The target is a bacterial DUF1491 domain-containing protein.

Target sequence: MIIELKSEILINAGIRAAERNFTNAYVTKRGDSEAGAIFVKVDTLDGYAKLFTRNLKYDLINENDVVEFVNLYPDKKLQNIDIDKRITKEIQIDSDCWIVEIEDKEGRNPFQNLNC

Starting nanobody, numbered sequentially along the chain: QVQLQESGGGLVQPGGSLRLSCAASGSTYSLIFMGWYRQTPGNQRELVATINSNGNTIYADSLKGRFTISRENAENTVYLQMNSLKPEDTAIYYCKYVGETEWGDAVPYWGQGTQVTVSS

Structure prediction before any mutation:
Amino acid sequence: MIIELKSEILINAGIRAAERNFTNAYVTKRGDSEAGAIFVKVDTLDGYAKLFTRNLKYDLINENDVVEFVNLYPDKKLQNIDIDKRITKEIQIDSDCWIVEIEDKEGRNPFQNLNC
Amino acid sequence: QVQLQESGGGLVQPGGSLRLSCAASGSTYSLIFMGWYRQTPGNQRELVATINSNGNTIYADSLKGRFTISRENAENTVYLQMNSLKPEDTAIYYCKYVGETEWGDAVPYWGQGTQVTVSS
Repeated sequence: MIIELKSEILINAGIRAAERNFTNAYVTKRGDSEAGAIFVKVDTLDGYAKLFTRNLKYDLINENDVVEFVNLYPDKKLQNIDIDKRITKEIQIDSDCWIVEIEDKEGRNPFQNLNC
Repeated sequence: QVQLQESGGGLVQPGGSLRLSCAASGSTYSLIFMGWYRQTPGNQRELVATINSNGNTIYADSLKGRFTISRENAENTVYLQMNSLKPEDTAIYYCKYVGETEWGDAVPYWGQGTQVTVSS
């Protein structure tokens, strides 16, 4: 039996992690509480941003207490407008997804490798 | 819709003080946080300070306690007290308001900006 963490639980855990690191984090679009896809935008406050999403396949295969997020553009520096366009497309594809925005100059994602 | 009115900017000599204010109006959204950001020509906008609905504050590391953010709960107004001003503090200061809709989504709003100039 595969153990799945509910999306809303992961969202709340990630926001708490951001707060512990004195980082502003907020949900700009709520999704399905149980299984909604999760996208995390990290605004580096220099006109650029990073975009992460939950690696559901990895989480299910490993069944561990660490949740993985992947950077969708690991070798690129993208402007906020380009990231926002990608987010808009994801919402159009899946209206049940969650969008979280984080402000961090170093581009850190506090959702990365959450210990649940 | 949230509308932001910034005030308090202007010209000041080095070592002087200014107090910025930002009043949010027209909103049906619950406050998540408000704050101040600044931008100089040729550079991107940077965080100065934020304060959330519980009164918790975040400051940019480089400010050395010269700036203090505060909020009036009843008025949705945020203040930035800027002391010991330096020429490097010259910038356009923007207010940001992040509110939560009745559906639980957060919506960010930005003010028009107020110029602060520190020069002799």

All structures here are model-generated, and every effect on binding is predicted from them rather than measured.

The first trial is G104L, in the nanobody's CDR3, and the variant is predicted to be a stronger binder than the starting design. Glycine only grazes target V27 and R30, whereas leucine settles against I11, N12, V27 and W98. Nearby, the hydrogen bond to target R30 passes from nanobody D105 to the backbone of W103, D105 now leans on R30, and nanobody P108 reaches target Y26. The gain probably comes from covering a largely nonpolar patch with an aliphatic side chain that fits it. G104L becomes the baseline.

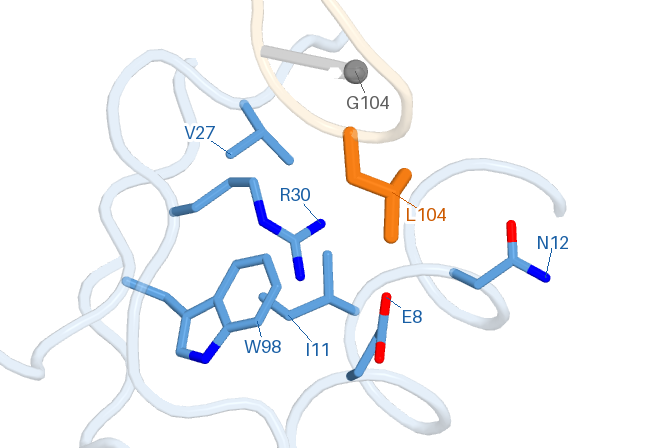
G104L beside target I11, N12, V27 and W98, with the old side chain gray, the new one orange and target residues blue. These views use one predicted model apiece and draw its polar contacts as dashes; the text counts only contacts that most of the models share.

After E100W, also in CDR3, the nanobody is expected to bind more loosely than the baseline. The glutamate has no lasting contact, while tryptophan lies against target N12, I15, R16 and E19 and hydrogen-bonds to E19. But the pose shifts. Although nanobody I32, L47 and K96 pick up contacts, F33 leaves target E103, Q44 leaves target G47, and W103 loses its backbone bond to target R30. The new surface seems not to pay for the disturbance.

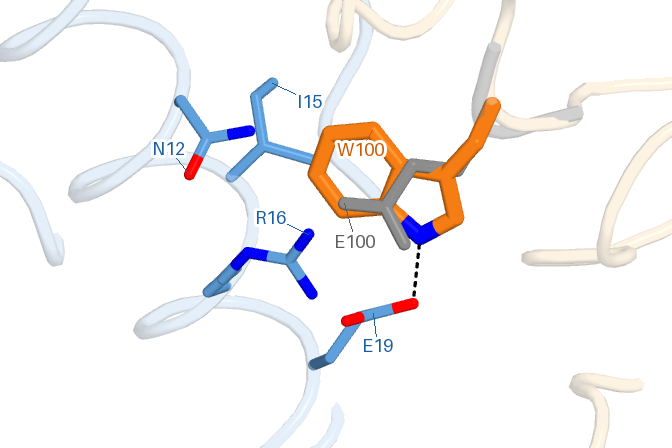
E100W with target N12, I15, R16 and E19, the old binder laid onto the new pose.

The CDR3 variant A106G is predicted to be strongly affinity-lowering. Alanine rests on target Y26 while its backbone hydrogen-bonds to that of V27, a strand residue. Glycine keeps the backbone bond but gives up the ring contact. Nanobody K96 also loses its hydrogen bond to Y26, and L104 comes away from target V27 and W98. That small methyl group may help seat the whole loop, which glycine would leave more flexible.

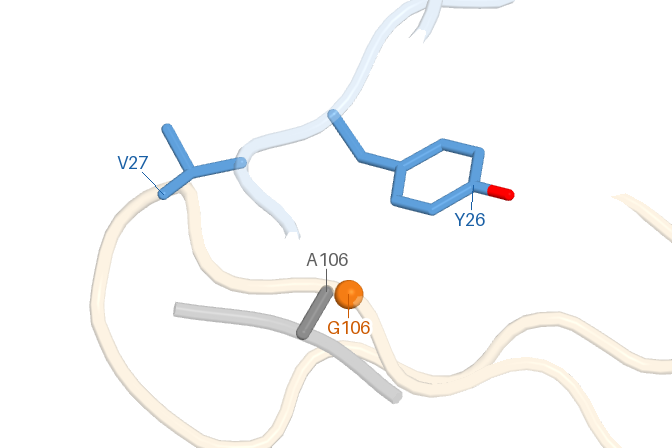
A106G next to target Y26 and V27.

In CDR1, F33L gives what the model predicts to be a much weaker binder than the baseline. Phenylalanine spans target N24, Y26 and E103; leucine reaches N24 and Y26 but not E103. Nanobody I32 moves onto Y26 as P108 slips off it. Both side chains are hydrophobic, so what matters here is probably the particular shape and reach of the phenyl ring.

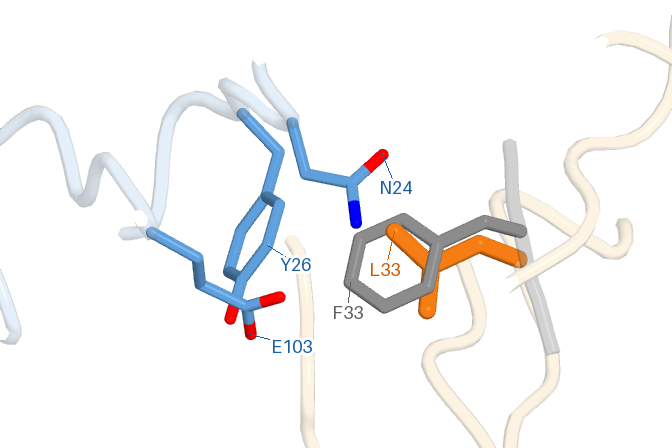
F33L among target N24, Y26 and E103.

With V98A, in CDR3, the computed binding is far looser. In the baseline this valine sits against the ring of target Y26. The alanine variant cannot be placed on the target with confidence, so there are no new contacts to interpret. My inference is that valine's branched shape closely complements the ring, and a lone methyl cannot stand in for it.

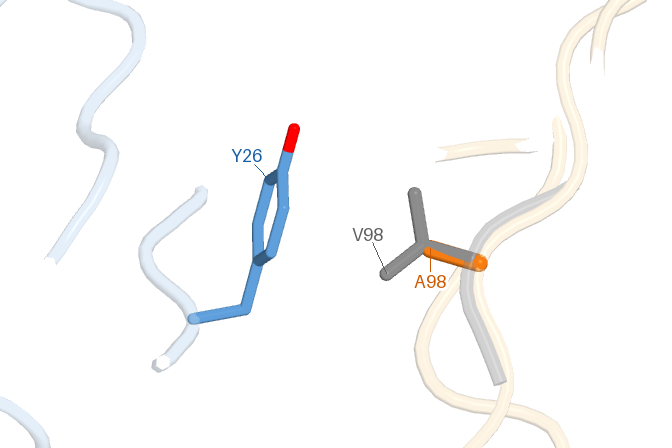
V98A beside target Y26, the variant laid onto the earlier design's pose.

K96N, at the base of CDR3, comes out of the prediction as affinity-lowering. Lysine hydrogen-bonds to target Y26 and forms a salt bridge with target E103. Asparagine, shorter and uncharged, holds no consistent contact, and the nanobody adopts a different pose. The lysine's length and positive charge plausibly help set the orientation of the complex.

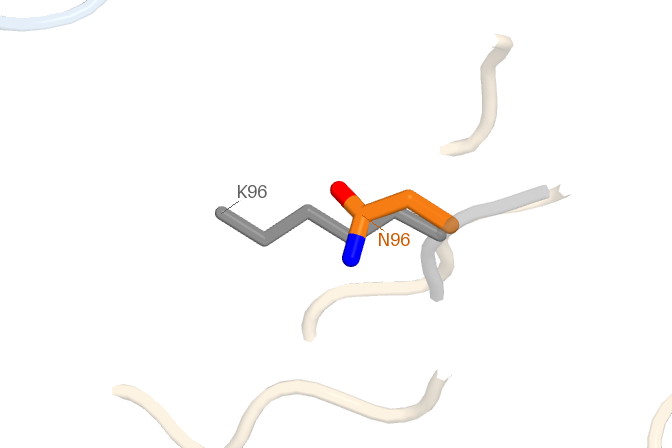
K96N, the old binder laid onto the new pose, with no target residue close enough to draw.

As modelled, L104F is a far weaker binder than the baseline. Leucine fits among target I11, N12, V27 and W98, but with phenylalanine no reliable pose emerges. Greater hydrophobic bulk is apparently not enough: a rigid, flat ring may be the wrong shape for this space between helix and strands.

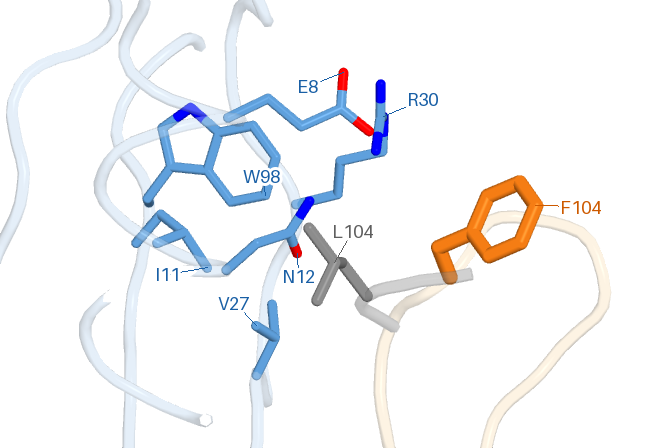
L104F with target E8, I11, N12, V27, R30 and W98.

After F33Y, the nanobody is expected to bind much more loosely. The mutation adds only a hydroxyl to the ring that meets target N24, Y26 and E103, yet the position of the nanobody becomes uncertain. There may be no room for the extra oxygen, or no good partner for it, though without a dependable structure I cannot tell which.

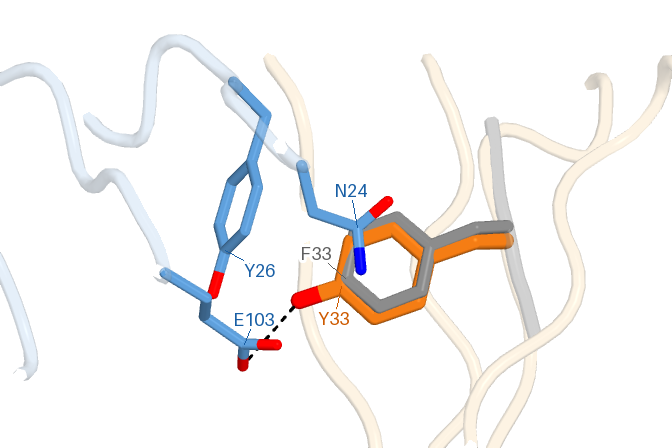
F33Y alongside target N24, Y26 and E103.

Variant L104Q is predicted to lower affinity sharply. Glutamine abandons the leucine's site at target I11, N12, V27 and W98 and lies against R30 instead, while nanobody W103 loses its backbone bond to R30. The two side chains are of broadly similar size, which suggests that a polar amide is a poor match for the nonpolar patch.

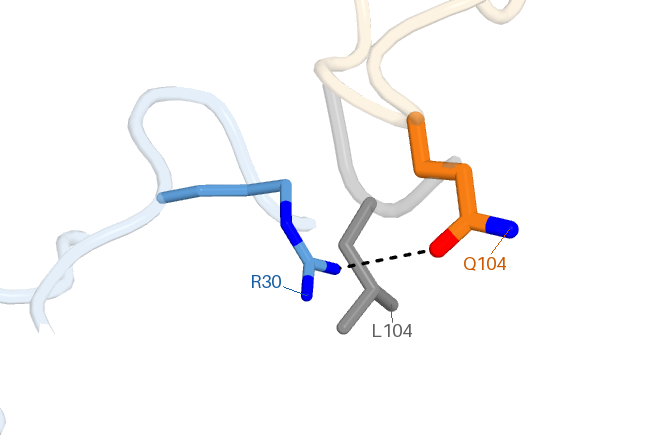
L104Q near target R30, the old binder laid onto the new pose.

The prediction rates F33G a far weaker binder than the baseline. Glycine removes the entire side chain that touches target N24, Y26 and E103, and no trustworthy complex results. Taken with the leucine and tyrosine variants, this points to a site that needs filling, and filling quite exactly.

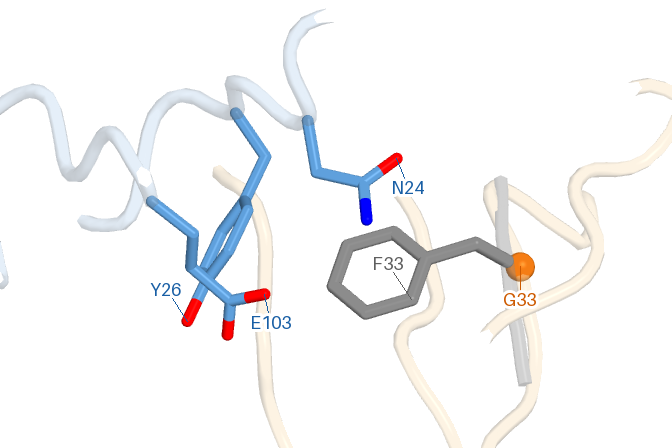
F33G with target N24, Y26 and E103, the variant laid onto the earlier design's pose.

After P108L, late in CDR3, binding is expected to be much looser. Leucine touches target Y26 just as proline does, so the differences lie elsewhere. Nanobody D105 gains a contact with target V27, but L104 loses V27 and W98, and framework Q44 loses target G47. Proline restricts the backbone, and it may be holding the loop in the shape that presents L104 to its patch.

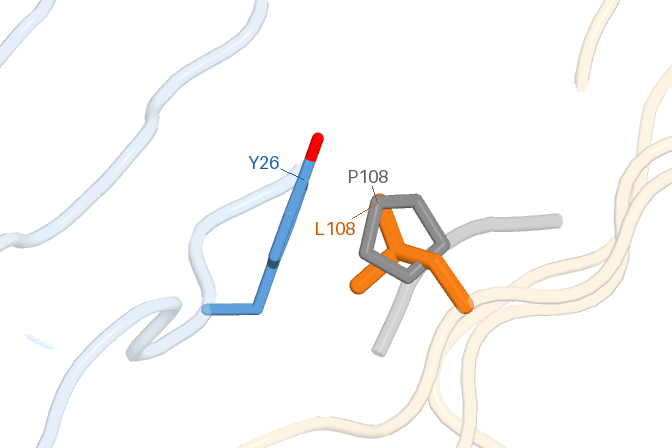
P108L beside target Y26.

Variant V98Q is modelled as strongly affinity-lowering. It replaces the compact valine against target Y26 with a longer, polar side chain, and the model finds no convincing placement for the nanobody. As with alanine, the likeliest explanation is the loss of a close nonpolar fit to the ring.

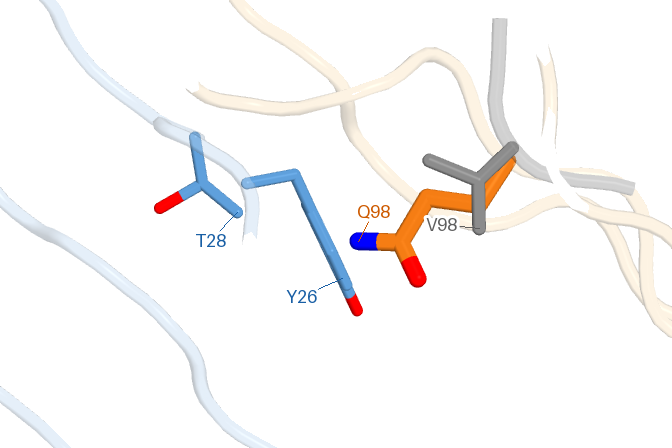
V98Q near target Y26 and T28, the variant laid onto the earlier design's pose.

The CDR3 variant D105L is computed to be a stronger binder than the baseline. Aspartate contacts only target R30, whereas leucine extends along T28, K29 and R30, with the rest of the interface unchanged. One might expect an acid to suit these basic neighbours, but the aspartate forms no salt bridge in the baseline. Lysine and arginine have long hydrocarbon stems, and leucine probably profits from that nonpolar surface. The baseline is now G104L+D105L.

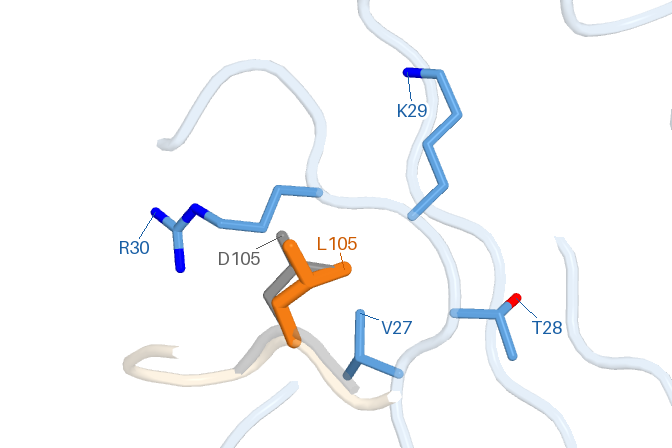
D105L alongside target V27, T28, K29 and R30.

With A106Y, the nanobody is predicted to bind far more loosely than this new baseline. Tyrosine retains the alanine's contact with target Y26 and its backbone bond to V27, and adds packing against V27, while nanobody L105 loses touch with target T28. These modest changes hardly explain so large a drop. Together with the glycine result, they suggest a position suited to a small side chain, where bulk may strain the loop.

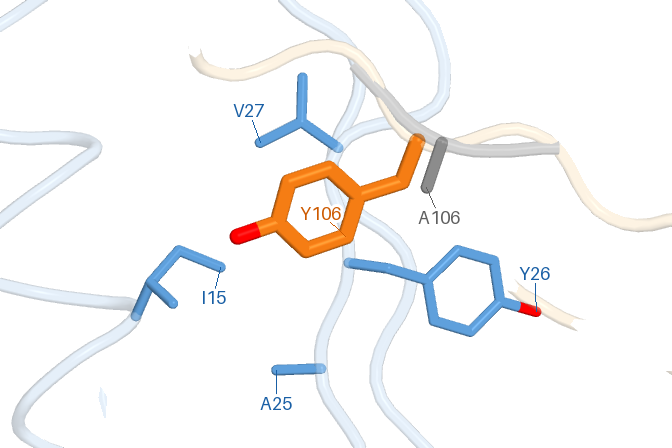
A106Y with target I15, A25, Y26 and V27.

L104H is classed by the prediction as strongly affinity-lowering. Where leucine engages target I11, N12, V27 and W98, histidine merely brushes N12 and V27. Nanobody L105 picks up V27, but framework Y37 stops packing against target E103. Histidine is both flat and polar, so it may share the drawbacks of phenylalanine and glutamine at this site.

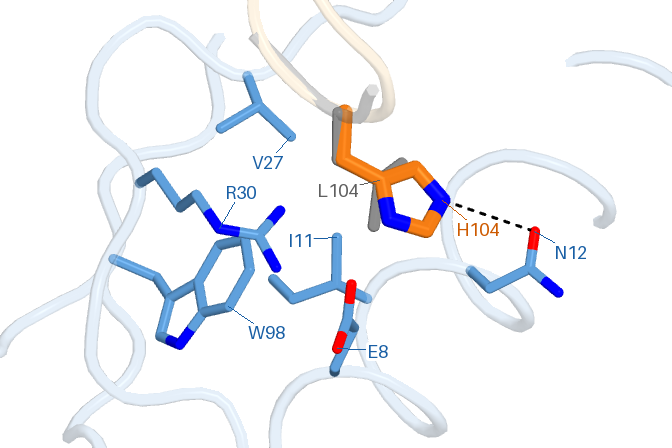
L104H among target E8, I11, N12, V27, R30 and W98.

V98L is modelled as a much weaker binder than the baseline. Leucine still meets target Y26, as valine does, but nanobody P108 loses that ring and Y37 loses its packing with target E103. The extra carbon and the displaced branch point may push neighbouring residues off the target. With alanine and glutamine also faring poorly, valine's size and shape seem to count as much as its hydrophobicity.

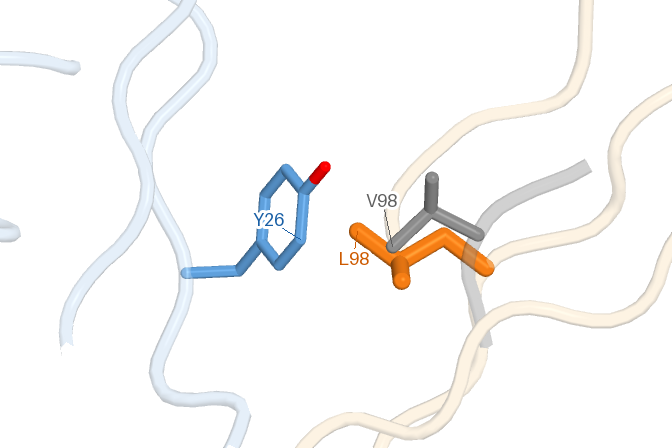
V98L next to target Y26.

After T50I, in CDR2, the predicted binding is looser. Threonine hydrogen-bonds to target N24; isoleucine has no hydroxyl and only skims N24 and E103. Nanobody I58 gains target L45 and P108 gains target T28, but Y37 loses both its hydrogen bond and its packing with target E103, and Q44 parts from target G47. The threonine appears to belong to a polar network that a hydrophobic substitute unsettles.

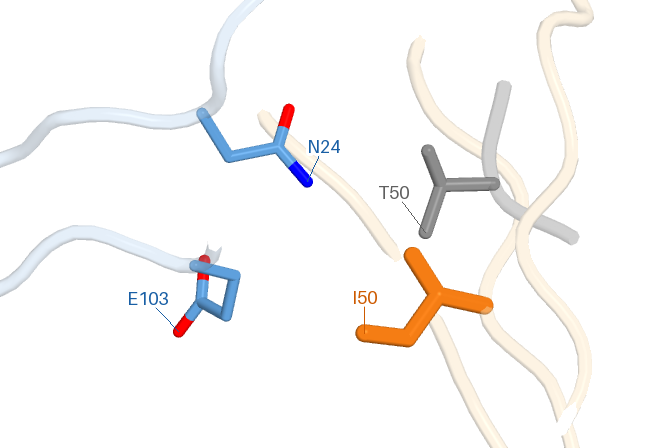
T50I beside target N24 and E103.

The best design of the run is G104L+D105L, which has a confidently modelled interface and is predicted to bind far better than the starting nanobody.

Final sequence: QVQLQESGGGLVQPGGSLRLSCAASGSTYSLIFMGWYRQTPGNQRELVATINSNGNTIYADSLKGRFTISRENAENTVYLQMNSLKPEDTAIYYCKYVGETEWLLAVPYWGQGTQVTVSS

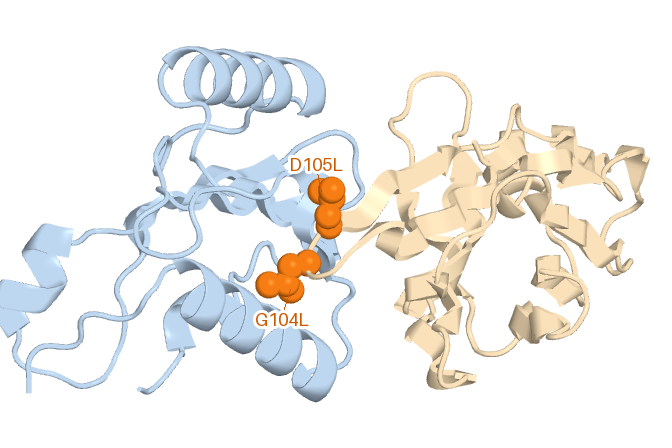
The final complex, target pale blue and nanobody pale orange, with the side chains changed from the start shown as orange spheres.

For this target, the predictions favor a binder that fits closely around Y26 and follows the strand toward R30. Nanobody F33, V98, A106 and P108 surround that tyrosine, and each seems to need a specific shape: a plain phenyl ring at 33, a compact branched side chain at 98, a methyl at 106, whose backbone pairs with target V27, and proline at 108. Next to them, leucine is favored at 104, against target I11, N12, V27 and W98, and at 105, along target T28, K29 and R30.

The predictions also favor keeping the polar anchors: a long, positive side chain at nanobody 96 for target Y26 and E103, and a small hydroxyl-bearing one at 50 for target N24. In the final model, nanobody Y37 hydrogen-bonds to target E103, W103 to target E8 and R30, and Q44 and L47 meet the target loop from L45 to G47, although no trial mutates these nanobody residues.

The changes to avoid, on these predictions, are enlarging or trimming the side chains around target Y26, placing an aromatic or polar residue at nanobody 104, removing the polar anchors, and adding bulk that shifts the pose, as tryptophan does at 100. Hydrophobic surface appears to help where it fills an underused spot and leaves the main interface in place.